User: Which surface does this minibinder cover on the mitochondrial import receptor subunit TOM20 from Orbiliaceae?

Target: MQTSQIITASAVTAVALTLAYALYFDHRRRHDADFRKSLARERRKHARAQKAEVEAEVENQKSQLRAAVMAANEEGYPEGVEEREAYFMNEVAMGESLLSLGETKAVDAALCFYKALKVYPDPPNLIGIYEKTVPKHVLDILGQAIALGDSSILSSEPIE

Starting binder: SASAGDILPLLFEIFEMLERAAASDDDEEREKELPEALEKFEKIIKAIKDRDDDDGDRELIAFVRSIFRILLLFAFRFDRRKKEKRERERER

Expert: It covers a mostly helical face, where target F88, M89, V92 and I129 form a nonpolar patch bordered by E85, E96, K132, T133 and the Y120–D122 loop. All structures and binding changes here are computed, with no measurement to confirm them. Mutated residues are the binder's, and their contact partners are the target's. The parent is the best design so far.

User: The first step combines L8I, away from the interface, with R65I, L73V and F76L in helix 3. R65 pairs with target E96, L73 touches E85 and M89, and F76 contacts R84, E85, F88, Y120 and P121. Which way does affinity shift?

Expert: Predicted affinity drops sharply, and no reliable pose emerges. Shrinking the broadly packed F76 may contribute, though no mutation is isolated.

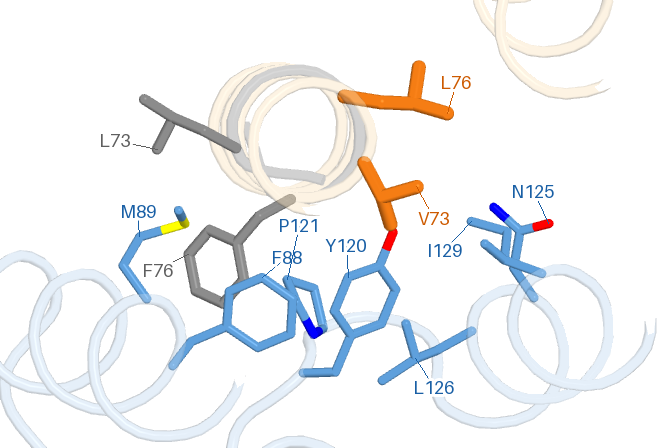
F76L and L73V on the parent's pose near target F88, M89 and Y120, with old side chains gray, new ones orange and target residues blue. The close-ups each come from a single predicted structure, whose polar contacts are dashed; the text counts only contacts that most of the models share.

User: Is D55S, at a loop residue with no steady target contact, an upgrade?

Expert: It's a sideways move in predicted binding. The pose shifts, but serine also stays clear of the target. The starting design remains the parent.

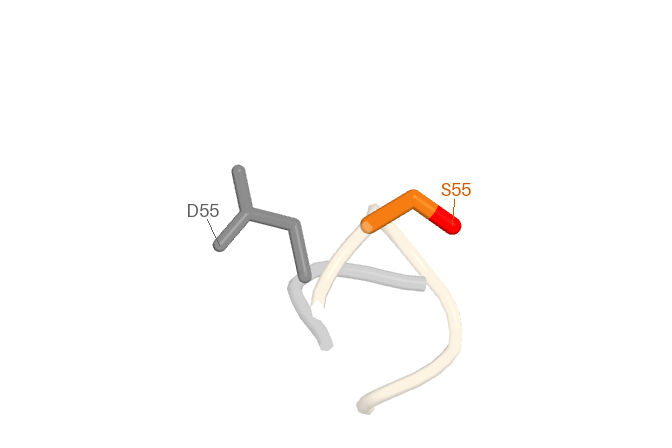
D55S, with the parent laid onto the new pose and no target residue nearby.

User: Next come E42L, F68D, L72K and R86W. E42 touches target K132, F68 meets E96 and T133, L72 rests on F88, V92 and I129, and R86 has no partner. Would the hold loosen?

Expert: Yes, the predicted hold loosens greatly, leaving no dependable pose. Lysine against a nonpolar patch and aspartate beside acidic E96 are both plausible causes.

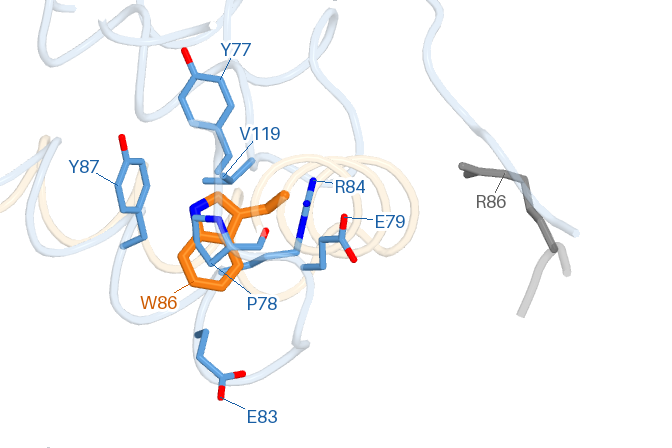
R86W on the parent's pose, near target E83, R84 and Y87.

User: Up, down or flat for F68Y with R80Q? F68 lies against target E96 and T133, while R80 touches V81 and P121 and pairs with E85.

Expert: Up, in the prediction, so both carry forward. In a shifted pose, Y68 keeps its packing and adds a hydrogen bond to T133. Q80 retains V81 and P121 without the salt bridge. The new hydroxyl may help, but the two mutations share the credit.

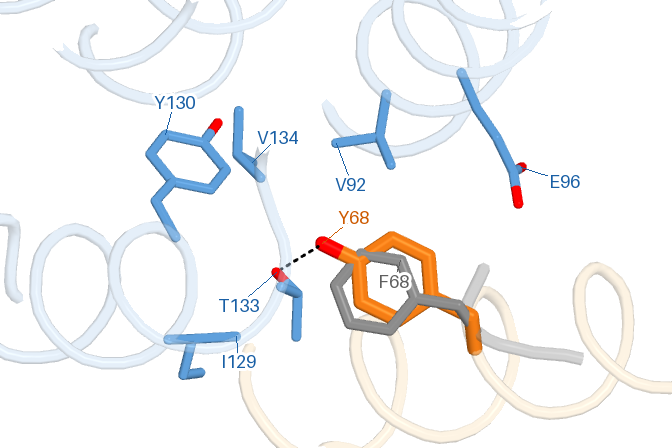
F68Y near target E96, I129 and T133.

User: Do F41L, I61K, R65K and L73R together outperform the parent? F41 touches target T133, I61 has no partner, R65 now grazes E96 and S100, and L73 contacts E85 and M89.

Expert: No, predicted binding is on par, and the parent stays. R73 forms a salt bridge with E85 while still touching M89, and K65 hydrogen-bonds to S100. L41 loses T133, and K61 makes no contact. Gains and losses may cancel.

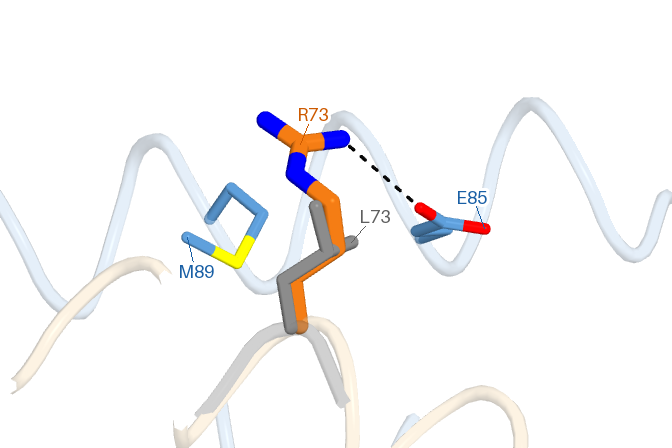
L73R beside target E85 and M89.

User: R69 touches target A93 and now pairs with E96. Does R69L compromise recognition?

Expert: Predicted recognition is about unchanged, so the parent stands. The pose shifts and leucine settles on V92 and A93, perhaps repaying the lost salt bridge with nonpolar packing.

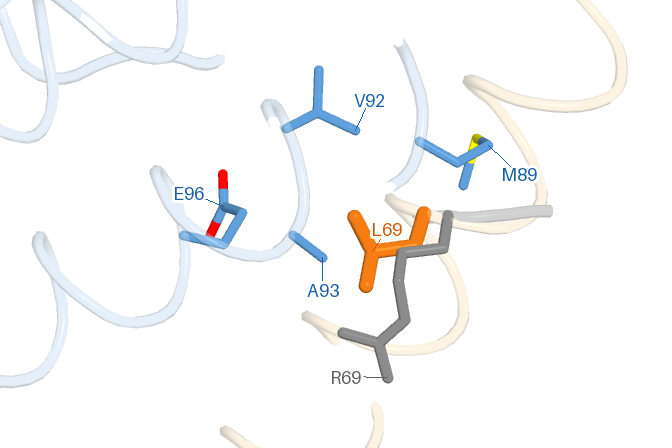
R69L near target V92, A93 and E96.

User: Where do L73I and Q80D send affinity? L73 sits on target E85 and M89, and Q80 on V81 and P121.

Expert: Downward, by the prediction. Both keep their partners in a shifted pose, and D80 even pairs with R84, so the contacts don't explain the drop.

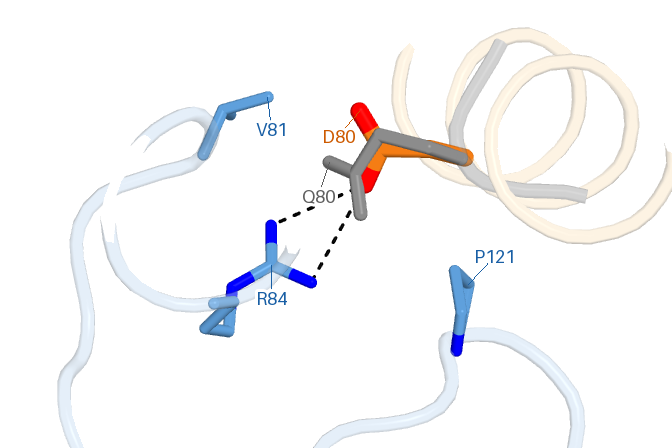
Q80D near target V81, R84 and P121, with the parent laid onto the new pose.

User: In helix 2, L38 touches target I129 and F41 touches T133. Is L38Y with F41I an upgrade?

Expert: It's a predicted downgrade. Y38 still reaches I129, but the pose shifts and both I41 and binder I45 lose T133. The bulkier tyrosine or branched isoleucine may seat this helix less well.

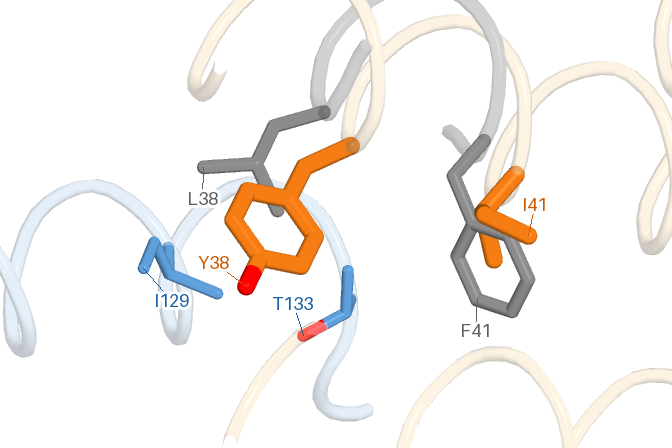
L38Y and F41I near target I129 and T133, with the parent laid onto the new pose.

User: Would E42D, L72A, L73A and D79Y loosen the hold? E42 meets target K132, L72 covers F88, V92 and I129, and L73 touches E85 and M89. D79 hydrogen-bonds to Y120 and N125, close to P121 and acidic D122.

Expert: Yes, the modelled hold is far weaker, and the binder sits differently. D42 pairs with K132 and A73 touches F88 and M89, but A72 only brushes the nonpolar patch. Y79 lies against the loop without either hydrogen bond. Losing those bonds and the leucines' bulk probably outweighs the new salt bridge.

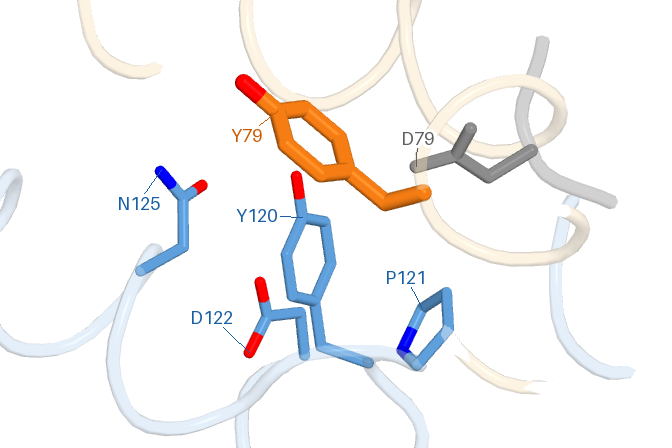
D79Y near target Y120, D122 and N125, with the parent laid onto the new pose.

User: L71, in helix 3, has no steady target contact. Is L71F up, down or flat?

Expert: Predicted binding goes up, making this the parent. F71 reaches target I129, as does binder Y68 now. Binder L38 gains K132, while F41 loses T133. The larger ring probably fills space beside I129 that leucine leaves open.

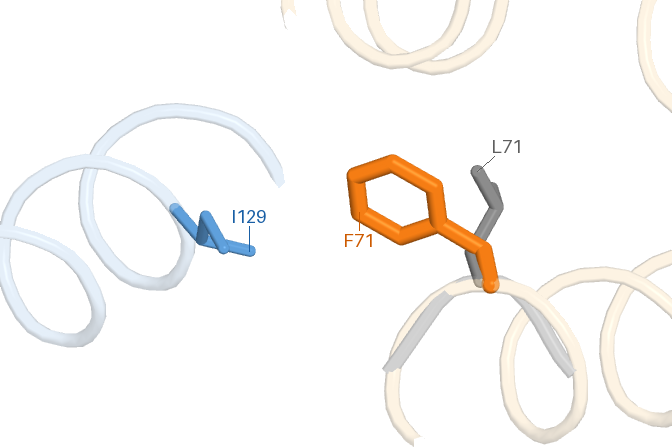
L71F beside target I129.

User: Do R30Q, R65T, R69L and L73R together beat the parent? R30 has no partner, R65 skims target E96 and S100, R69 touches A93, and L73 meets E85 and M89.

Expert: They do in predicted binding, and all four carry forward. T65 rests against E96, L69 covers V92 and A93, and R73 pairs with E85 while touching M89. Q30 makes no contact. Leucine on nonpolar residues and arginine beside an acid seem well matched, yet each appears in an earlier neutral step, so neither earns the credit alone.

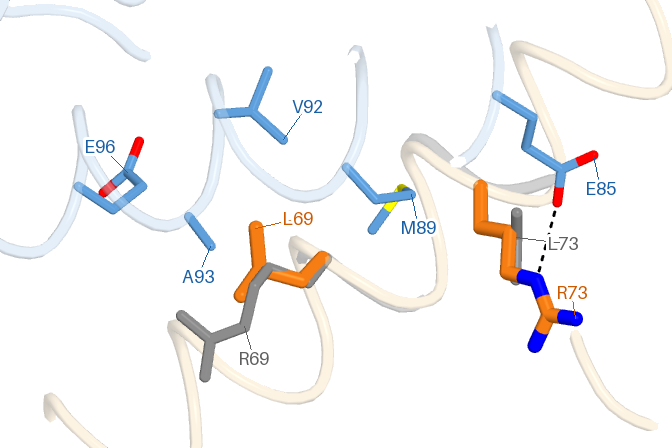
R69L and L73R near target E85, M89, V92 and A93.

User: F76 nestles among target R84, E85, F88, Y120 and P121, and R77 pairs with E85. Do F76V and R77H compromise recognition?

Expert: Yes, predicted recognition suffers badly, with no trustworthy pose. Valine probably cannot fill the ring's space, and histidine, shorter and mostly uncharged, is a poor substitute in a salt bridge.

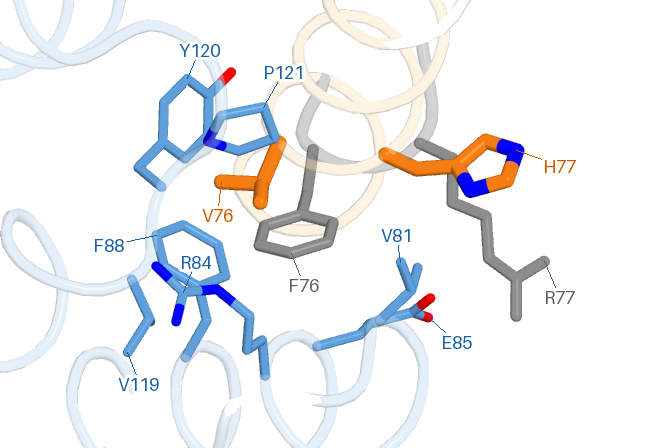
F76V and R77H on the parent's pose, near target E85, F88 and Y120.

User: Neither P9, in helix 1, nor D53, in a loop, steadily touches the target. Which way do P9D and D53P move affinity?

Expert: Predicted affinity rises, and both join the parent. The pose shifts, but neither gains a partner, so contacts offer no explanation. Removing proline from a helix and placing one in a loop might steady the binder's fold.

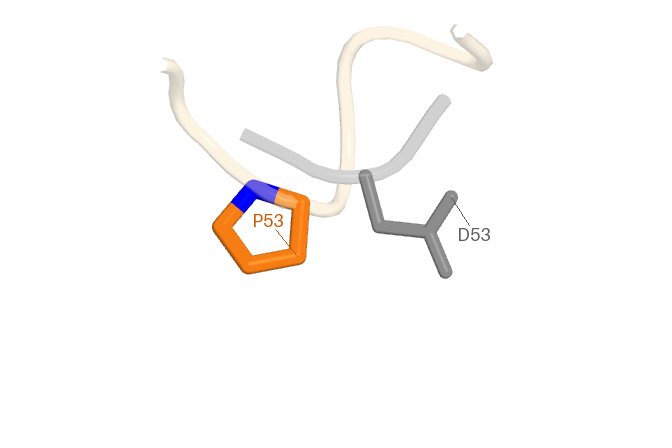
D53P, with no target residue nearby.

User: Are E42D, L69M, L72R and Q80L an upgrade? E42 pairs with target K132, L69 covers V92 and A93, L72 touches F88 and V92, and Q80 meets V81 and P121.

Expert: They are a large predicted downgrade, with no credible pose. As with the earlier lysine, a charge at binder position 72 probably suits the nonpolar patch poorly, though the other mutations could contribute.

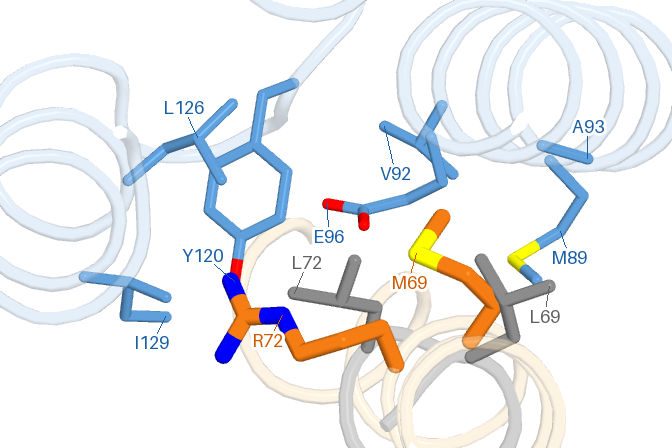
L69M and L72R on the parent's pose, near target M89, V92 and I129.

User: Y68 lies against target E96, I129 and T133, hydrogen-bonding to T133. Would Y68Q loosen the hold?

Expert: Yes, the predicted hold loosens. The pose shifts, and glutamine only grazes E96 and T133, without the hydrogen bond. Polarity alone seems insufficient without the ring.

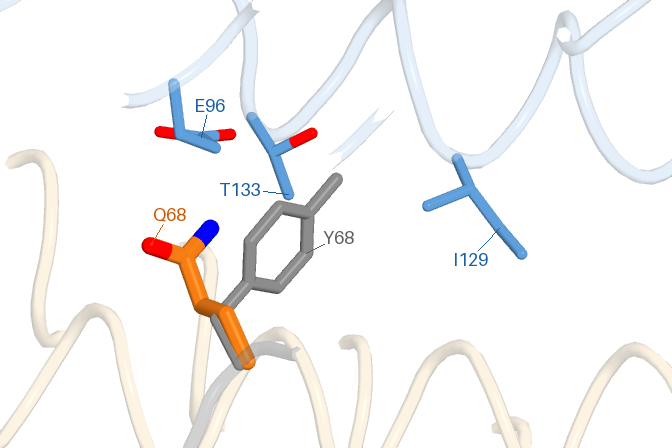
Y68Q near target E96, I129 and T133.

User: Which design is best overall, and what does this target want?

Expert: The best carries P9D, R30Q, D53P, R65T, F68Y, R69L, L71F, L73R and R80Q. It is predicted to bind far better than the start, with a confidently modelled interface.

Final binder: SASAGDILDLLFEIFEMLERAAASDDDEEQEKELPEALEKFEKIIKAIKDRDPDDGDRELIAFVTSIYLIFLRFAFRFDQRKKEKRERERER

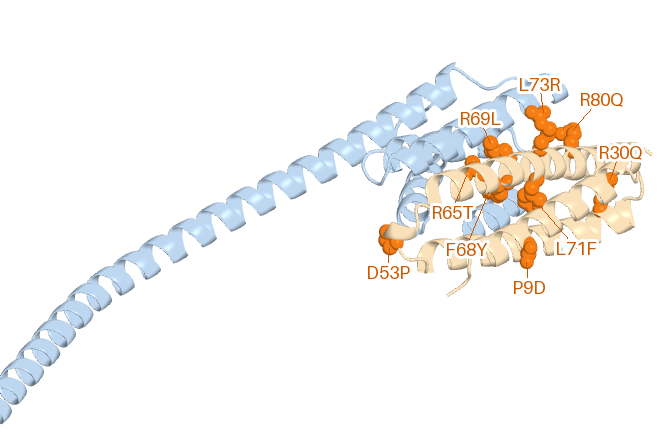
The final complex, with the target pale blue, the binder pale orange and mutated side chains as orange spheres.

The predictions favor a large hydrophobic core on binder helix 3: Y68 against target T133, F71 on I129, L72 on F88 and V92, and F76 between F88 and the Y120 loop. L69 fits over V92 and A93, though it is neutral alone.

Around that core, they favor matched polar partners: binder R73 and R77 for target E85, E42 for K132, and D79 hydrogen-bonding to Y120 and N125. Binder L38 and I45 support the edge at I129 and T133.

They disfavor losing the ring at binder position 68 and, judging only from combined mutations, shrinking F76 or making L72 small or charged. An extra salt bridge is no guarantee of better predicted binding.